Researcher: What is the target?

Modeller: It is a Rarobacter protein of the polyketide cyclase/dehydrase/lipid transport family, or possibly one domain of it. The site consists mainly of strands and their neighbouring loops. All structures and outcomes here are computed, and none is confirmed by experiment.

Researcher: The target sequence is MAKFDQIETGLEPLAARDAIHDYLWGQGWTVTQNGPWEADVERGSLGATALLGPFAGAGKHHVKFRMQVFATPGGVAAVRFQRFTGGDIGNKGAGRAAEIFAETVTEIAKQFGA

The starting binder, a 76-residue miniprotein, is SNREILREIAELLRTDPEARRIGERNRERLRRSPSREAVEEFSSEQFSVLMKGAEEPPVFDYRAFDYEALRRLILQ

How do they meet?

Modeller: The binder's third helix lies across the strands, near target Arg66, Gln68, Phe70 and Arg80. The loop after that helix runs past target Trp37, Ala71 and Pro73.

Researcher: The first design is E41D+R63I. Binder Glu41, in helix 3, rests against target Lys3, and binder Arg63, in the loop, grazes target Glu8. What happens?

Modeller: Predicted affinity decreases. Asp41 only brushes target Lys3, Gln82 and Thr85, Ile63 has no lasting contact, and binder Ser44 loses its hydrogen bond to target Arg80. The shorter acid may lack reach, though removing a positive charge near target Glu8 could also matter.

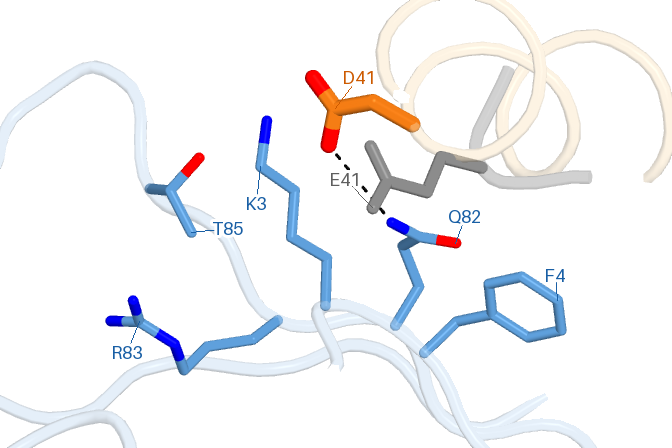
E41D is shown near target Lys3, Gln82 and Thr85, with the old side chain gray, the new one orange and target residues blue. Dashes in these pictures mark polar contacts in a single prediction; the text follows the consensus of the predictions, so the two can differ.

Researcher: What about F47W+Y67D? Binder Phe47, in helix 3, lies against target Phe70 and Arg80, while Tyr67, in helix 4, hydrogen-bonds to that arginine.

Modeller: That is expected to hurt. Trp47 keeps only target Phe70, Asp67 makes no steady contact, and binder Ser43 and Ser44 lose their bonds to target Arg80. Contacts gained with target Lys3 and Trp37 apparently cannot offset the disruption around the arginine.

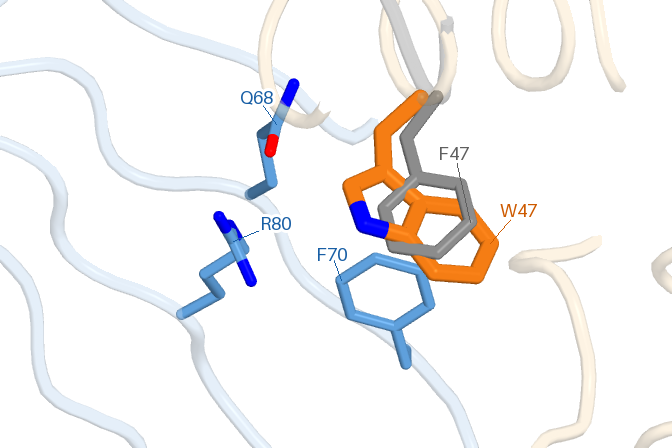
F47W is shown with target Gln68, Phe70 and Arg80.

Researcher: Next is N2R+E45D. Neither binder Asn2, in helix 1, nor Glu45, in helix 3, has a steady target contact.

Modeller: The modelled interaction gets stronger, and this becomes the running best. Asp45 forms a salt bridge with target Arg66, while Arg2 stays unengaged. Binder Glu41 gains a salt bridge to target Lys3 and binder Ala54 a backbone bond to target Trp37, although binder Ser44 releases target Arg80. The shorter acid plausibly places its charge better, but neither mutation is isolated.

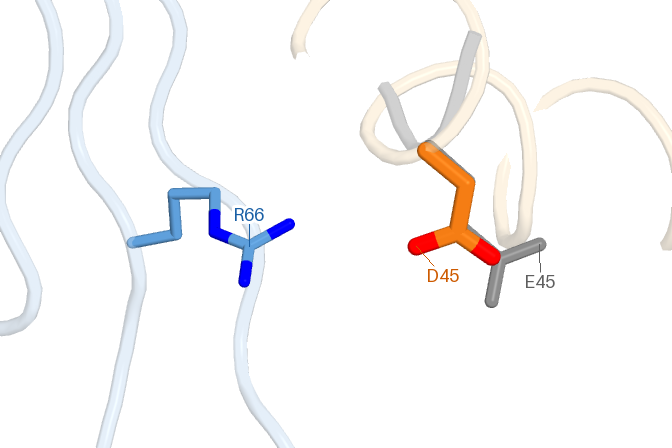
E45D is shown beside target Arg66.

Researcher: And V59T+Y62L, both in the binder's loop? Val59 touches target Pro73. Tyr62 covers target Gln6, Ile7, Glu8 and Ala78, and hydrogen-bonds to the Glu8 backbone.

Modeller: It scores about level with the running best, so neither mutation is kept. Thr59 sits against target Ala71, and Leu62 against target Gln6, Phe70, Ala78 and Arg80. New packing may compensate for the lost hydrogen bond.

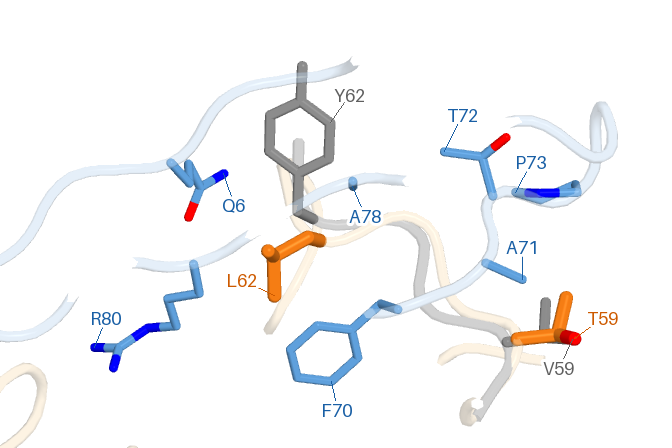
Y62L and V59T are shown among target Gln6, Phe70, Ala71, Pro73, Ala78 and Arg80.

Researcher: Then G23R+Y62L replaces that same tyrosine, along with binder Gly23, which sits in helix 2 without a regular target partner.

Modeller: Predicted affinity increases, and both mutations carry forward. Leu62 nestles against target Ala78 and Arg80, and binder Arg63 gains a salt bridge with target Glu8, perhaps because the tyrosine is out of the way. Arg23 finds no partner, though it might steady its helix better than glycine. Since the earlier Leu62 design makes no difference, leucine alone cannot be credited.

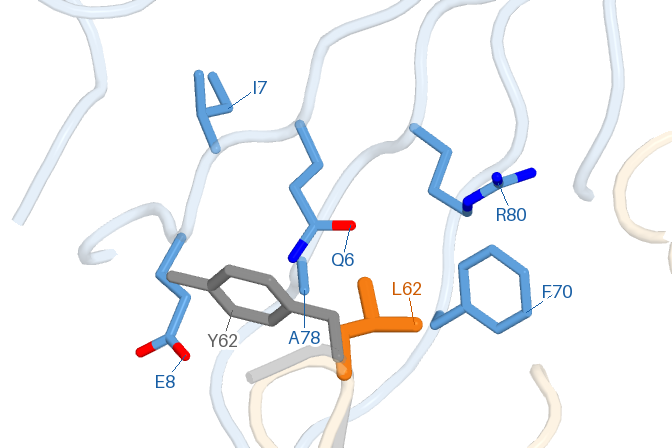
Y62L is shown with target Gln6, Glu8, Ala78 and Arg80.

Researcher: How does R2Y+N26Y fare? Binder Arg2 and Asn26, the latter in helix 2, both lack stable target contacts.

Modeller: It scores above the running best and replaces it. Tyr2 remains unengaged, and Tyr26 just skims target Phe84. Binder Arg29 now hydrogen-bonds to target Thr85, and binder Glu41 meets target Phe84 and the Thr85 backbone, while binder Asp61 leaves target Pro73. The benefit may be indirect, through a closer fit to the target's Phe84 loop.

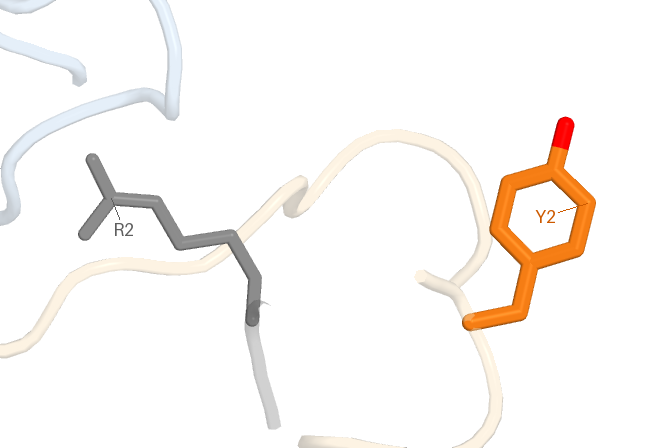
R2Y is shown with the old binder laid onto the new pose and no target residue close enough to draw.

Researcher: Consider A54G+P57L in the binder's loop. Ala54 makes a backbone hydrogen bond to target Trp37, and Pro57 tucks against target Pro13, Trp37 and Phe70.

Modeller: The modelled interaction gets much weaker. Gly54 loses that bond. Leu57 retains the proline's partners and adds target Val69 and Ala71, yet binder Arg29 and Glu41 lose contacts at the target's Phe84 loop. Both mutations allow more backbone freedom, which may unsettle the binder despite the extra packing.

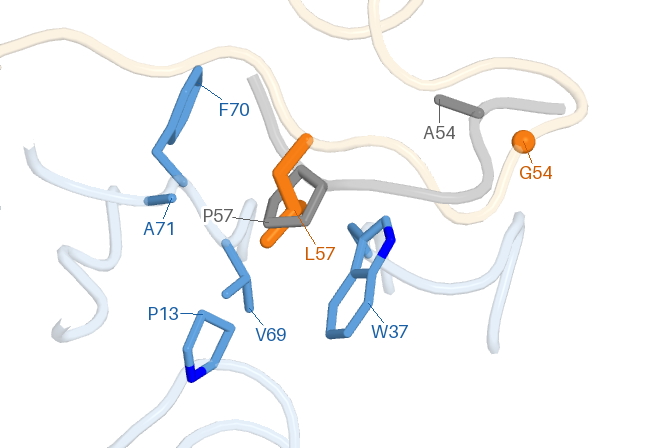
P57L and A54G are shown with target Pro13, Trp37, Val69, Phe70 and Ala71.

Researcher: What of S44W+D45N, in helix 3? Binder Ser44 now hydrogen-bonds to target Arg66 and Gln68 and touches Gln82 and Phe84. Binder Asp45 pairs with target Arg66.

Modeller: Predicted affinity decreases sharply. Trp44 keeps those neighbours but, of the hydrogen bonds, only its backbone link to target Gln68. Neutral Asn45 loses the salt bridge, and binder Arg29, Glu40 and Glu41 shed contacts too. Bulk seems a poor substitute for well-placed polar groups.

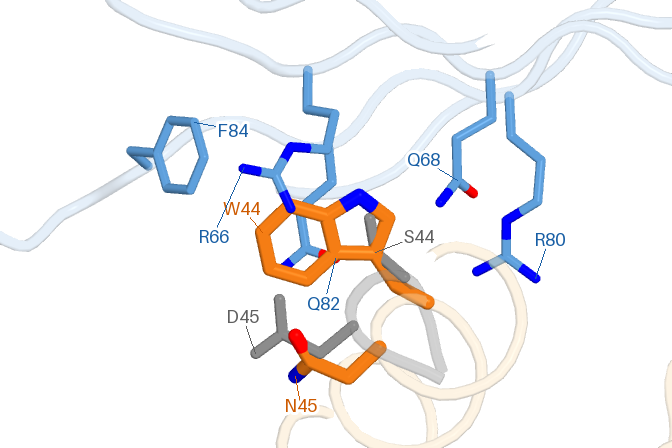
S44W and D45N are shown among target Arg66, Gln68, Arg80, Gln82 and Phe84.

Researcher: Take R29A+E41L. Binder Arg29, in helix 2, and Glu41 both hydrogen-bond to target Thr85, and Glu41 also leans on target Phe84.

Modeller: This scores far below the running best, with no reliable placement of the binder. Neither new side chain can hydrogen-bond, so the hold on target Thr85 is presumably lost.

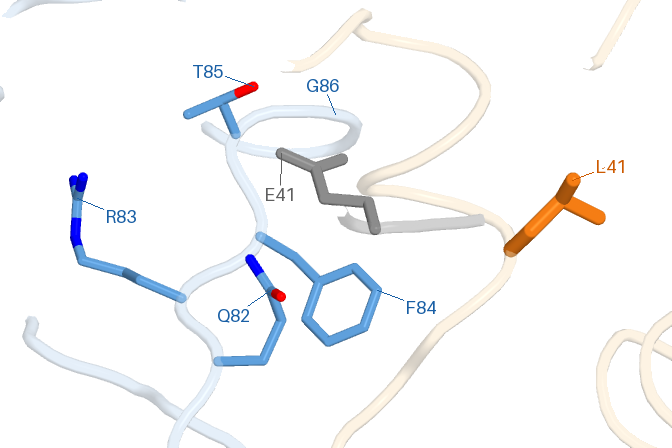
E41L, laid onto the earlier design's pose, is shown near target Gln82, Phe84 and Thr85.

Researcher: In E56K+P57E, binder Glu56 starts with a glancing loop contact to target Trp37, and Pro57 with its patch of target Pro13, Trp37 and Phe70.

Modeller: That is expected to hurt badly. Both new residues merely graze target Trp37, and contacts with target Phe84 and Thr85 fall away. A charged glutamate probably suits this nonpolar patch poorly.

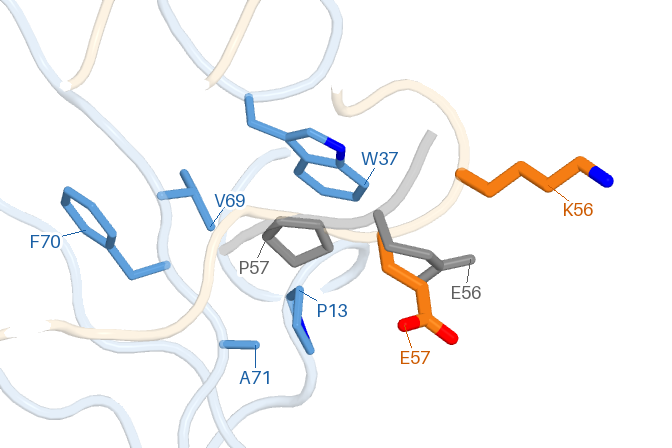
P57E and E56K are shown near target Pro13, Trp37 and Phe70.

Researcher: And S48E+P57L? Besides the same proline, it changes binder Ser48 in helix 3, which hydrogen-bonds to target Glu38, Arg66 and Gln68.

Modeller: The modelled interaction gets far weaker, and the binding pose is uncertain. Glutamate could crowd the serine's place and repel target Glu38, but the proline's loss may contribute as well.

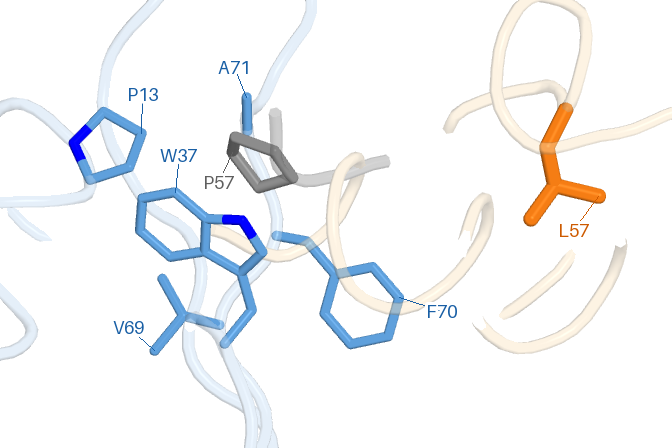
P57L, laid onto the earlier design's pose, is shown with target Pro13, Trp37 and Phe70.

Researcher: A54V+P57I puts branched side chains where binder Ala54 bonds to target Trp37 and Pro57 meets the nonpolar patch. What follows?

Modeller: Predicted affinity decreases steeply, and no convincing arrangement emerges. Both replacements are hydrophobic, which suggests that the loop needs a particular shape as well as nonpolar surface.

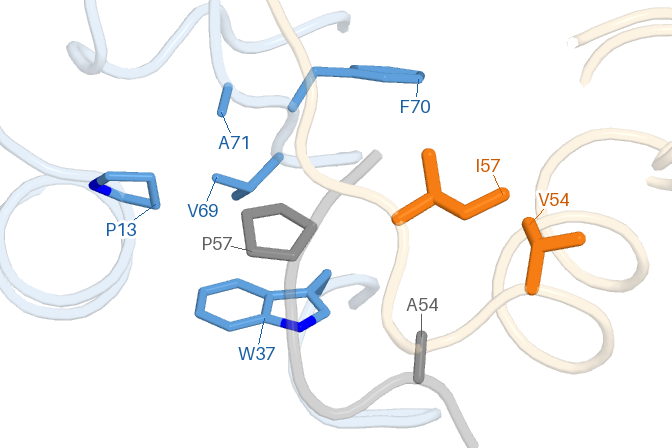
P57I and A54V, laid onto the earlier design's pose, are shown by target Pro13, Trp37 and Phe70.

Researcher: How about Y26E+P57G? Binder Tyr26 lightly touches target Phe84, and Pro57 has the same partners as before.

Modeller: It scores far below the running best, again without a trustworthy pose. Glycine offers neither proline's packing surface nor its rigidity, a likely cost, although the tyrosine's share cannot be separated.

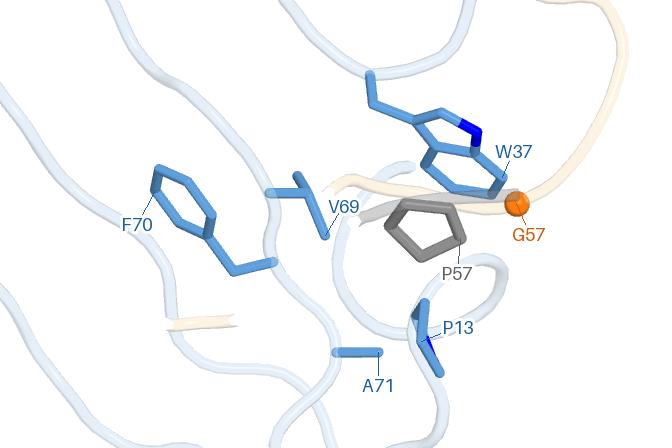
P57G is shown with target Pro13, Trp37 and Phe70.

Researcher: S44D+S48V changes both binder serines that hydrogen-bond to target Arg66 and Gln68. What is the effect?

Modeller: It is expected to hurt considerably. Asp44 switches to a salt bridge with target Arg80 and a hydrogen bond with target Gln82, while Val48 simply rests against target Arg66. Binder Arg29, Glu40 and Glu41 also lose contacts. The new bridge apparently cannot replace the serines' network.

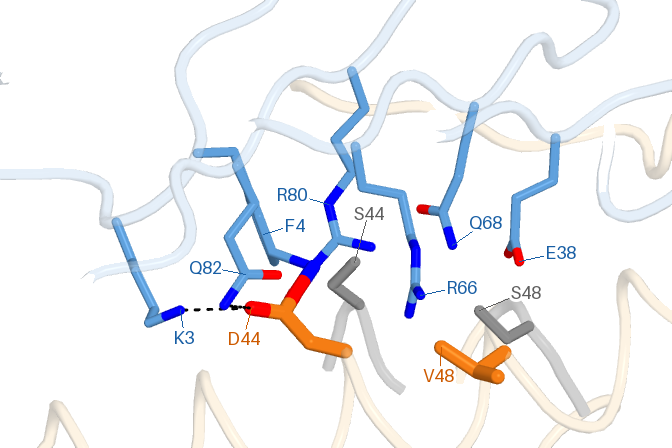
S44D and S48V are shown among target Glu38, Arg66, Gln68, Arg80 and Gln82.

Researcher: With R29Q+F47Q, the starting points are binder Arg29 bonded to target Thr85, and binder Phe47 lying against target Phe70 and Arg80.

Modeller: Predicted affinity decreases greatly. Gln29 has no settled contact. Gln47 still touches target Phe70 and hydrogen-bonds to target Arg80, but binder Ser48 loses its bonds to target Arg66 and Gln68. The phenyl ring may help seat the helix so that its neighbours can bond.

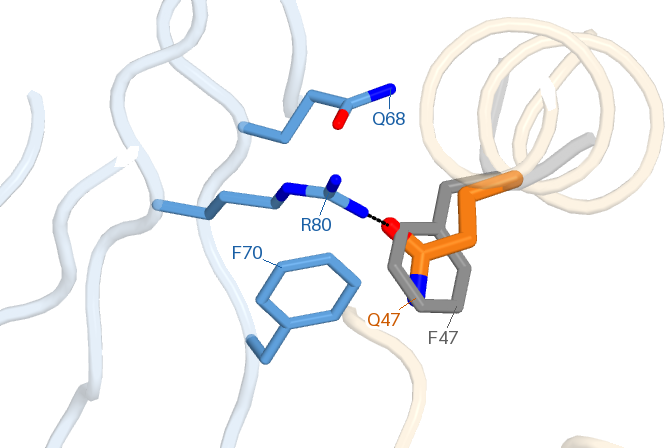
F47Q is shown beside target Gln68, Phe70 and Arg80.

Researcher: What about E40K+V59S? Binder Glu40, in helix 3, bonds through its backbone to target Arg80, and Val59 contacts target Ala71 and Pro73.

Modeller: The modelled interaction gets much weaker, leaving the binder's position unresolved. Lysine could keep a backbone bond, so that contact does not explain the result. Repulsion from target Arg80 or reduced packing by serine might.

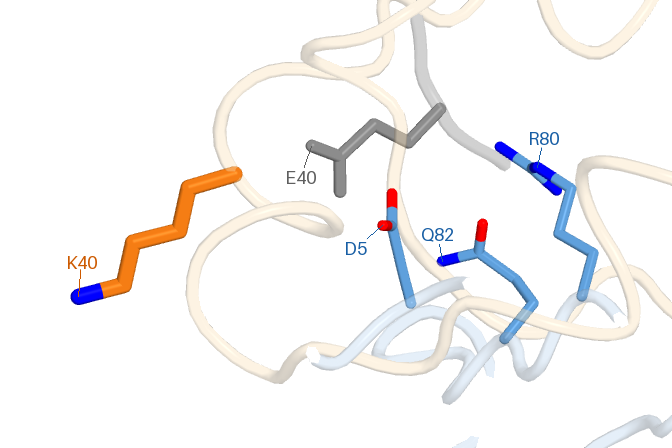
E40K, laid onto the earlier design's pose, is shown near target Asp5, Arg80 and Gln82.

Researcher: And E41S+M51T? Binder Glu41 engages target Phe84 and Thr85, while Met51, also in helix 3, lies against target Trp37, Gln68 and Phe70.

Modeller: This scores far below the running best. Ser41 only skims target Phe4 and Gln82, and Thr51 retains just target Trp37. Binder Arg29 loses its bond, and binder Ser44 rearranges its contacts. Both replacements are probably too short.

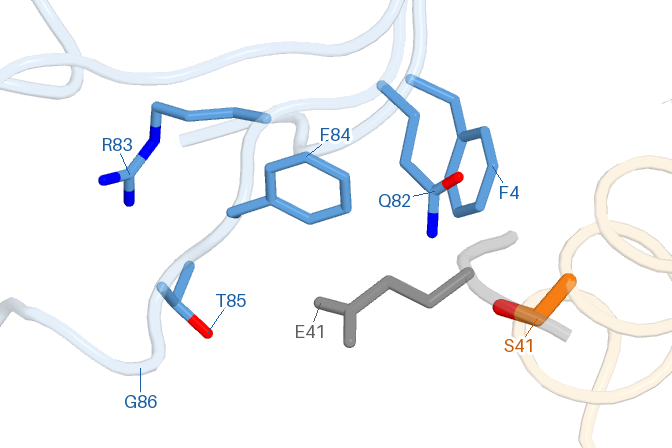
E41S is shown with target Phe4, Gln82, Phe84 and Thr85.

Researcher: Which design is best overall?

Modeller: The one carrying N2Y+G23R+N26Y+E45D+Y62L relative to the start. It scores far above the starting binder, and its predicted interface is confident. Its sequence is SYREILREIAELLRTDPEARRIRERYRERLRRSPSREAVEEFSSDQFSVLMKGAEEPPVFDLRAFDYEALRRLILQ

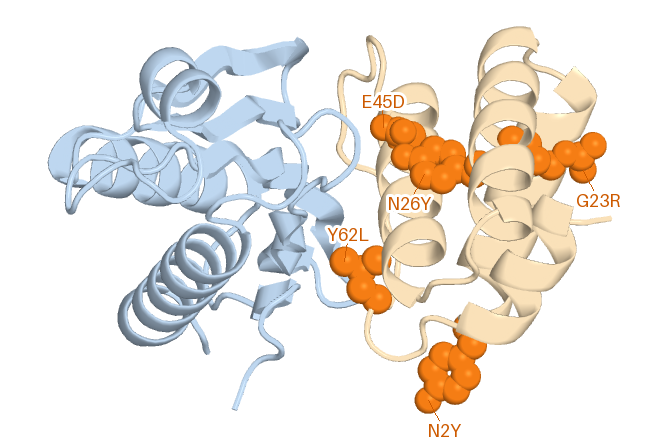
The final complex is shown with the target pale blue, the binder pale orange and side chains that differ from the start as orange spheres.

Researcher: So what does this target want from a binder?

Modeller: Mutations come in pairs, so individual preferences are inferences. The predictions favor small hydroxyl side chains at binder positions 44 and 48 and aspartate at 45, facing the polar cluster of target Glu38, Arg66 and Gln68. They favor binder Phe47 and Met51 over target Phe70, and a long acid at binder position 41, with Arg29, for target Thr85.

In the binder's loop, they favor proline at 57 against target Pro13, Trp37 and Phe70, alanine at 54, and nonpolar packing from Val59 and Leu62. Binder Pro58 and Phe60, never varied, pair through their backbones with target Ala71.

The predictions argue against replacing binder Pro57, even with another hydrophobic residue, against enlarging the two serines, against shortening binder Glu41 or Met51, and possibly against a positive charge near target Arg80.